# A nanobody interface with a Paenibacillus phage tail protein

The starting design is a nanobody (VHH) that rests its CDR3 and part of its framework against strands and loops of a phage tail protein from Paenibacillus. All structures and binding effects described are computed, and experiments might show something different.

Target: MTEQPRHRLLVKHVTGRVLLDTGKTGESFTIHDGNGDTRLGEGEGSWKIRVTGVPTAVATEIIRLRDELNLFHFIEQPDAEPPVRKWWMYGKRRHPEIMENASAAELQITVDARAAYSNDAV

Starting binder: QVQLVESGGGLVQAGGSLRLSCAASRSFSYIDMIGWYRQAPGKQRELVADITSGGSTDYADSVKGRFTIARDNAKNTAYLQMNSLKPEDTAVYYCNALYFEDEPGRLWGQGTQVTVSS

Predicted complex (target, then binder):
């Protein structure tokens, strides 16, 4: 069976503590630029991340820590080179904007920049 | 782990000056942008000034002409010179950097209080 890439969103505190890892807990998410397309590009812009299935306690903590977050988007495809493409998604001049729809278990996170990177993750 | 250490805050009379410093524990060669945000009681954090690795600067409109940001890459330190201080400049000032060595991230200092009395 041909593997499709897996998309994974990580929301970390600046200390490195993982607040949300959709690859482990299964939340669904989308990333769009401000045009409503699901395209990913390097540089400055407006990227809107919509995450659903977020437990209330997790959403509350992410919102409380909104000034101290680092967000990462991984695209995992084991047979590709590289097998994991990594994007840092961030607010270049301010922290990410975060809105909650608690009745839908949803966070909407807006960032204005992203950068591709590589590292030797263990 | 990179750390940002802020200094230079305090109490000053209106019209006075202060110089804030922000020292990084690692080389500035991995820092793309460094600067200051400030937060007054009951308000959101706002950008004050930042400076890129190439030396380009940006300032909030409210501080243009009064504040000057500089970076000394050899000392891994950034400076914010604040002149003609006003009571509305009273806030906690946070050093902030975009760090890009291994896993990238936004880093914050712990903040330094600046109080401007009339």

Numbering is sequential along each chain and follows no antibody scheme. In CDR3, binder L98, F100 and P104 cover an aromatic patch formed by target F72, W88, Y90 and Y117, while binder E103 pairs with target K12. Binder R106 hydrogen-bonds to the backbone of target G91 and K92. Further along that target loop, R93 forms salt bridges with D50 and D58 of CDR2 and meets framework Y37. Framework R45 and W108 engage target D67.

## CDR3 and the CDR2 contact with target R93

Trial 1, G105→R in CDR3, leaves predicted binding about unchanged. The glycine only grazes target N70 and W88, whereas the arginine hydrogen-bonds to the backbone of target V14. Binder W108 gains packing on target H95, but binder M33 leaves target K92. These changes may offset one another, and the starting design is retained.

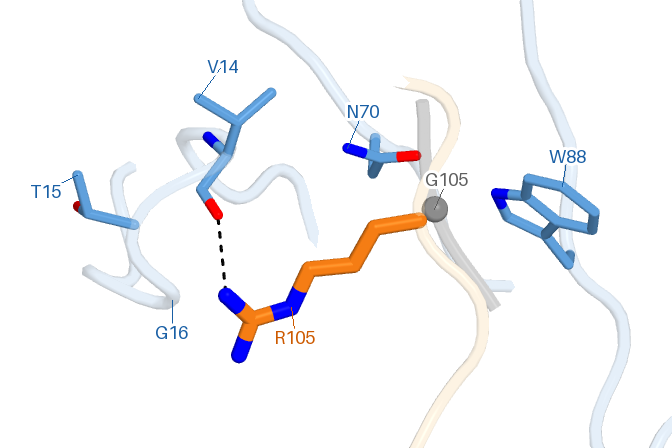
G105→R near target V14, N70 and W88, with the old side chain in gray, the new one in orange and target residues in blue. Dashes in these pictures mark polar contacts in a single prediction; the text follows the consensus of the predictions, so the two can differ.

In trial 2, L98→P + E101→D is predicted to diminish binding. Leucine spans target W88 and Y90, while proline reaches only W88, and binder W108 loses its hydrogen bond to the target D67 backbone. Neither acid at binder position 101 makes a lasting contact, so the proline is the likelier cause, although the pair does not isolate it.

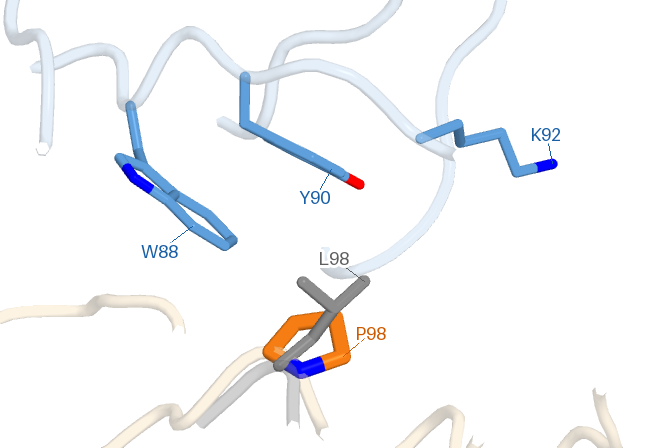
L98→P beside target W88, Y90 and K92.

Trial 3 introduces D58→Y in CDR2, for a predicted gain. Tyrosine gives up the salt bridge to target R93 but still packs against it. Framework L47 now also meets that arginine, and binder W108 meets target V14. An aromatic ring plausibly suits the flat guanidinium group and aliphatic stem of an arginine that already has an acidic partner in binder D50. This becomes the best design so far.

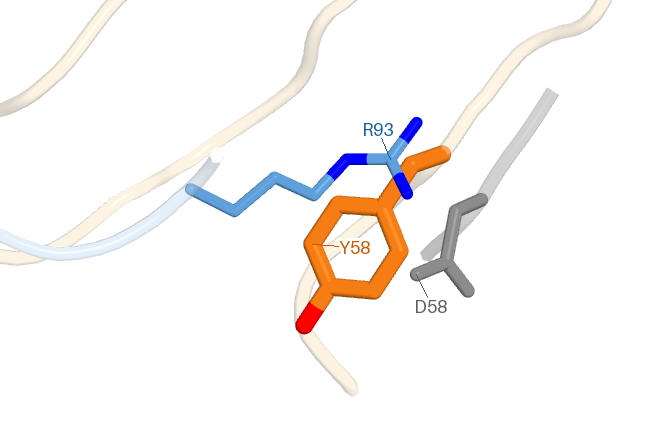
D58→Y beside target R93.

## The aromatic patch and its surroundings

With Y58 carried forward, trial 4 makes E103→L and gives a predicted loss. Leucine preserves the packing on target F72 but cannot form the salt bridge to target K12. New contacts from binder F100 to target A115, and from the binder D102 backbone to target N119, do not compensate, which suggests that the charge pair matters.

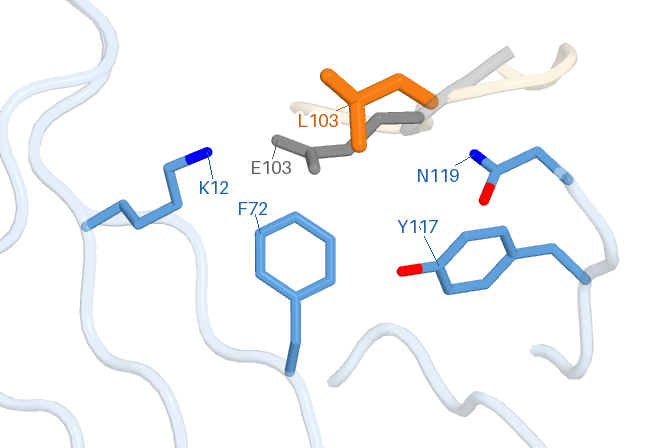
E103→L among target K12, F72, Y117 and N119.

P104→Y, in trial 5, is predicted to diminish binding sharply. The proline nestles against target F72, W88 and Y117, and with tyrosine there the binder cannot be placed reliably. Proline is compact and restricts its own backbone, so it may both fit this patch and hold CDR3 in shape.

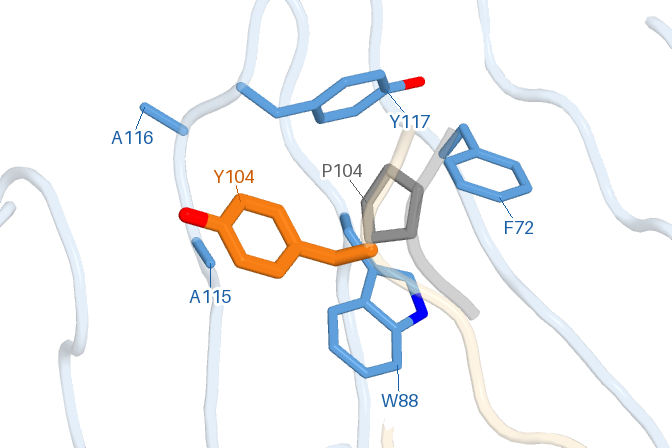
P104→Y overlaid on the earlier design's pose, with target F72, W88, A115 and Y117.

Trial 6 combines P104→I + R106→L, with a large predicted loss. No dependable bound arrangement emerges, so new contacts cannot be assigned. The pair removes the proline from the aromatic patch, and leucine has no side-chain donor to replace the arginine's hydrogen bonds to target G91 and K92. Either replacement or both could be responsible.

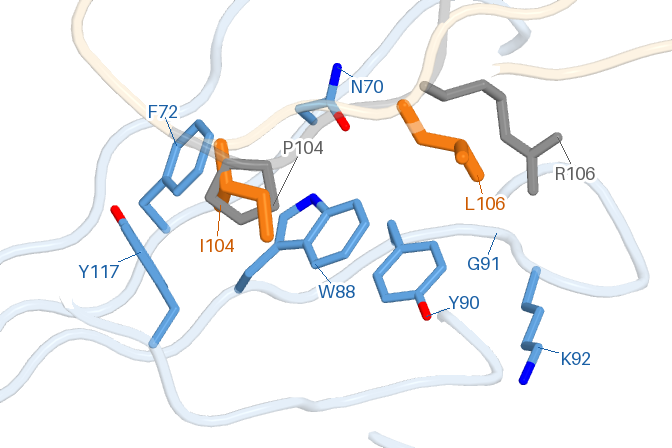
P104→I + R106→L with target N70, F72, W88, G91, K92 and Y117.

## The target loop from G91 to P96 and the adjoining strand

In trial 7, Y58→F makes essentially no difference to predicted binding. Phenylalanine lies against target R93 as tyrosine does, implying that the ring matters more than the hydroxyl at this CDR2 position. The best design so far keeps Y58.

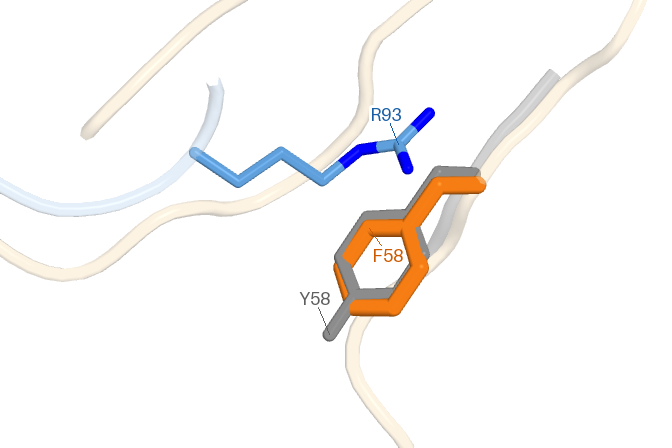
Y58→F next to target R93.

Trial 8, R106→S, produces a large predicted loss. The arginine bonds through its backbone to target N70 and reaches the backbone of target G91 and K92, whereas the serine variant has no well-defined position on the target. Serine can donate a hydrogen bond, but is probably too short to reach that loop.

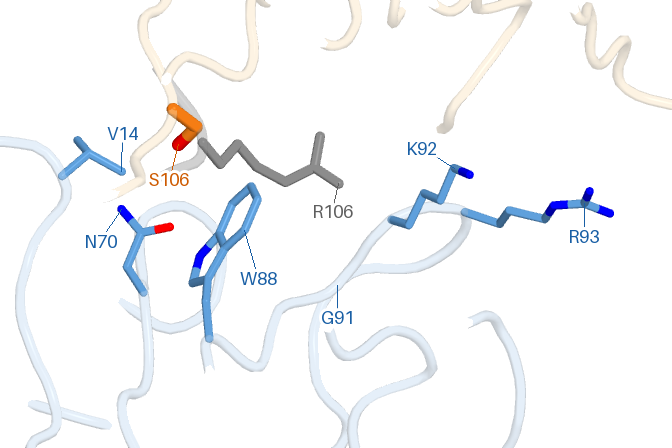
R106→S near target N70, W88, G91 and K92.

L98→P alone, in trial 9, is predicted to diminish binding greatly. In the best design so far the leucine rests on target W88, and with proline the complex becomes too uncertain to describe. Proline lacks a backbone NH and offers less reach, so it may distort the base of CDR3 as well as reduce packing.

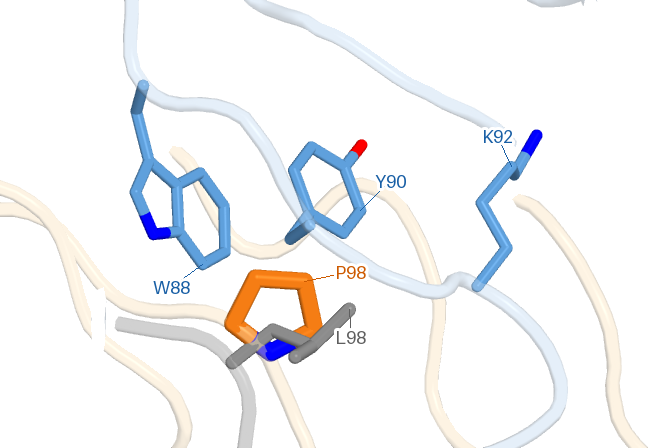
L98→P with target W88, Y90 and K92.

Trial 10 pairs Y58→F + L98→K, and the predicted loss is large. Lysine still touches target W88, but the binder shifts and its F58 no longer holds target R93. Binder M33 and Y37 lose packing and a hydrogen bond, respectively, at that arginine, and binder R45 loses a salt bridge to target E68. New contacts, including binder Y99 to target N70, do not make up for this. Since Y58→F alone is neutral, a charge placed against the aromatic patch is the probable cause.

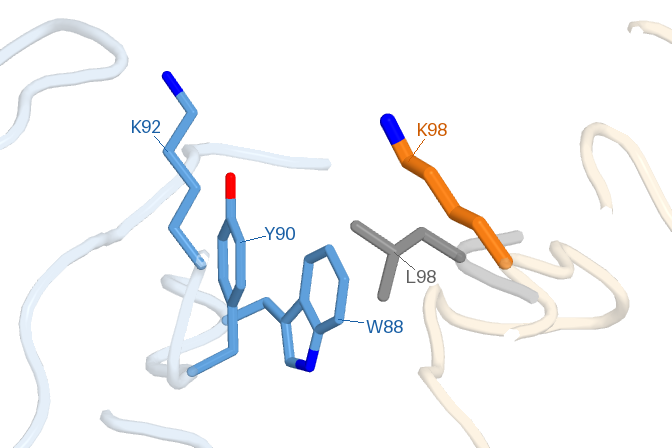
L98→K beside target W88, Y90 and K92.

In trial 11, R106→Y is predicted to boost binding. Tyrosine keeps the hydrogen bonds to target N70 and the G91 backbone, gives up the one to K92, and adds packing on target W88, Y90, H95 and P96. Binder L98 also gains contact with target K92. The ring appears to fill a space lined by other rings, while its hydroxyl takes over part of the arginine's polar role. Y106 joins Y58 in the best design so far.

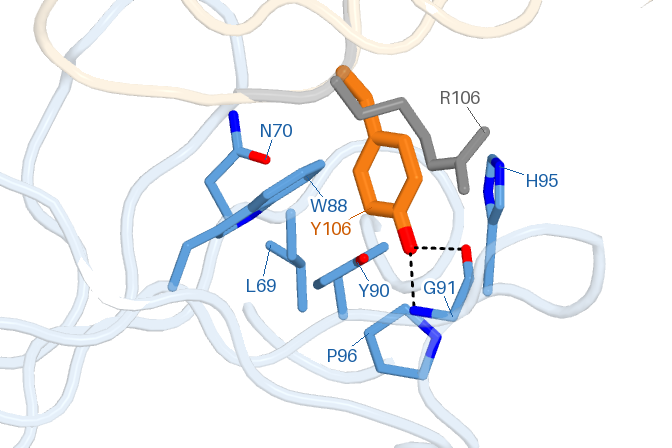
R106→Y among target N70, W88, Y90, G91, H95 and P96.

Trial 12, T52→S + G105→R, yields a predicted gain. Neither residue at CDR2 position 52 engages the target steadily, and R105, like the glycine, only brushes target N70 and W88. Elsewhere, binder D32 gains a salt bridge to target K92, and binder Y37 and N96 gain hydrogen bonds to target H95. Binder P104 leaves target F72, and binder W108 loses its bond to target D67.

The replaced residues' own contacts do not explain the gain, which may reflect a small adjustment in how the binder sits. G105→R is neutral in the starting design, but neither replacement is isolated in this background. Both are carried forward.

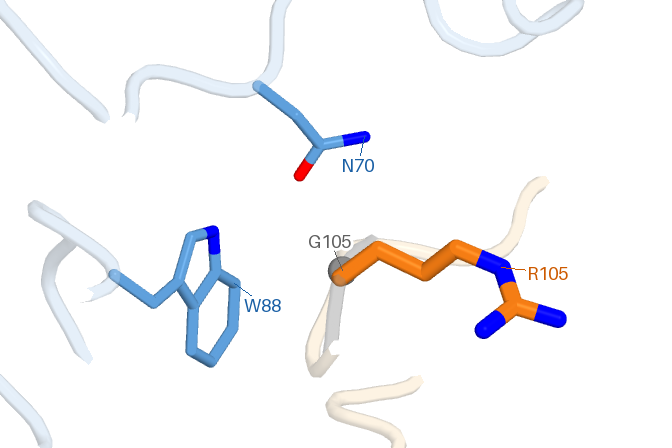
G105→R near target N70 and W88.

Y106→T, in trial 13, brings a large predicted loss. Threonine hydrogen-bonds to target N70 but supplies neither the ring's packing nor its bond to target G91. Binder D32 loses its salt bridge to target K92, and binder Y37 its hydrogen bonds to target R93 and H95, although binder F100, D102 and P104 pick up contacts. As with serine, a short polar side chain seems unable to secure the target loop.

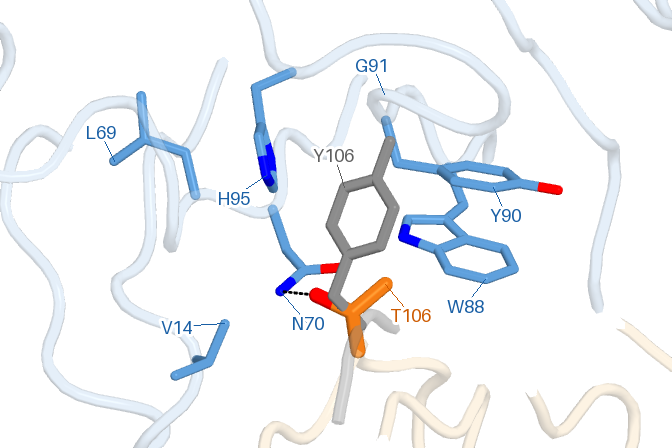
Y106→T with target N70, W88, Y90, G91 and H95.

## The CDR3 face over target W88

Trial 14 makes T57→A + L98→P and is predicted to diminish binding strongly. T57 in CDR2 has only a marginal contact with target R93, which alanine lacks. Leucine packs against target W88, Y90 and K92, of which proline retains only W88. Binder Y37 also loses its hydrogen bonds, and binder R45 its salt bridge to target E68. Given trial 9, the proline probably accounts for most of the loss.

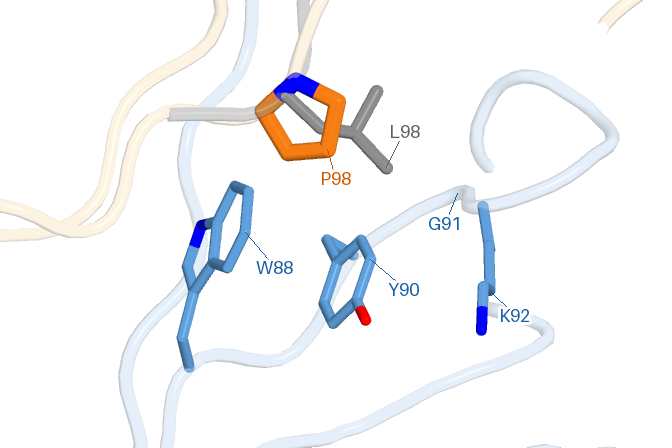
L98→P near target W88, Y90, G91 and K92.

In trial 15, E103→W + P104→Y results in a large predicted loss. The original residues supply the salt bridge to target K12 and packing across target F72, W88 and Y117, while the variant has no trustworthy binding geometry. Removing the acid and the proline together repeats the apparent liabilities of trials 4 and 5, and the bulky rings may add crowding.

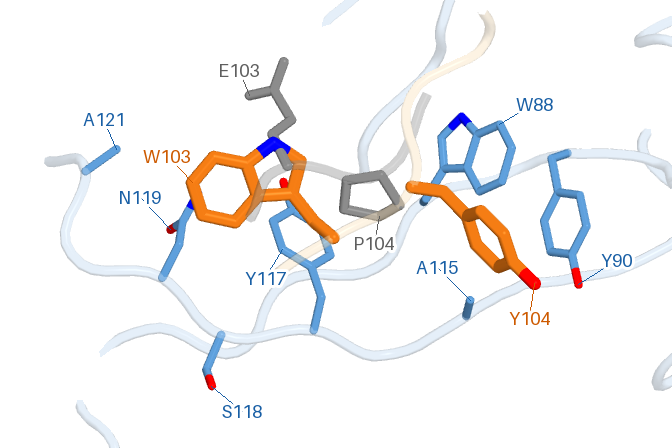
E103→W + P104→Y overlaid on the earlier design's pose, with target W88, Y90, Y117 and N119.

Trial 16, L98→F + P104→L, is predicted to diminish binding severely. Both original residues lean on target W88, with the leucine also meeting target Y90 and K92 and the proline meeting target Y117. The variant's placement is unresolved. Both replacements are hydrophobic, which suggests that shape or backbone geometry matters too, though their effects cannot be separated.

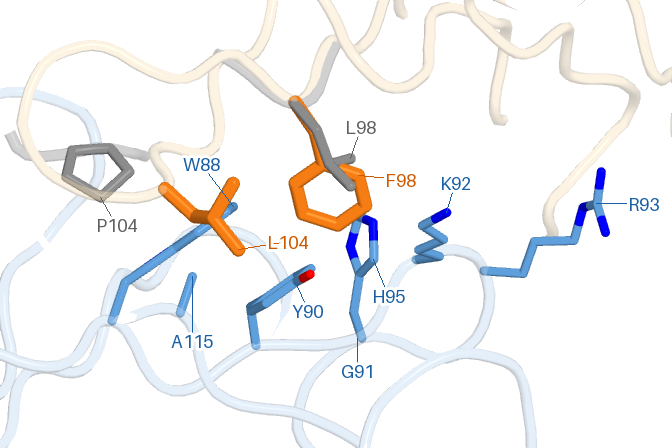
L98→F + P104→L overlaid on the earlier design's pose, with target W88, Y90, K92 and A115.

## The whole interface

The best design overall comes from trial 12 and carries T52→S + D58→Y + G105→R + R106→Y. It shows a large predicted gain over the start, and its interface is modelled with confidence.

Final binder: QVQLVESGGGLVQAGGSLRLSCAASRSFSYIDMIGWYRQAPGKQRELVADISSGGSTYYADSVKGRFTIARDNAKNTAYLQMNSLKPEDTAVYYCNALYFEDEPRYLWGQGTQVTVSS

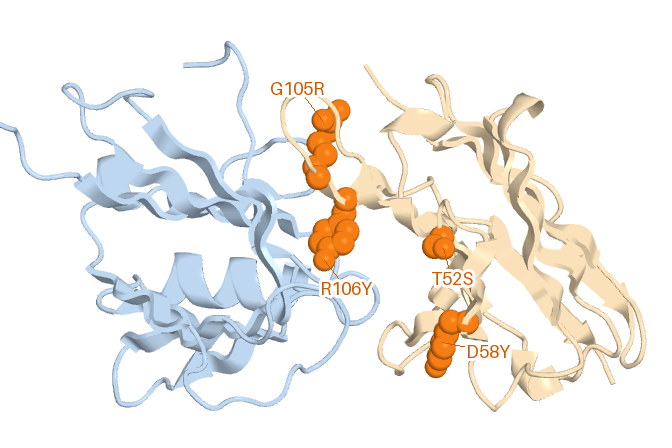
The final complex, with the target in pale blue, the binder in pale orange and side chains that differ from the start as orange spheres.

The predictions favor a binder that fits closely around target W88 while holding the adjacent loop. At binder position 106 they favor tyrosine, which both reaches the target G91 backbone and packs against the surrounding rings. They also favor leucine at binder position 98, proline at 104, and an acid at 103 facing target K12. Target R93 is best served by an aromatic ring at binder position 58, either tyrosine or phenylalanine, alongside binder D50. Binder D32, Y37, R45, F100 and W108 support the modelled interface but are never varied.

The changes to avoid, on these predictions, are short polar side chains at binder position 106, proline or lysine at 98, removal of the charge at 103, and larger residues in place of P104.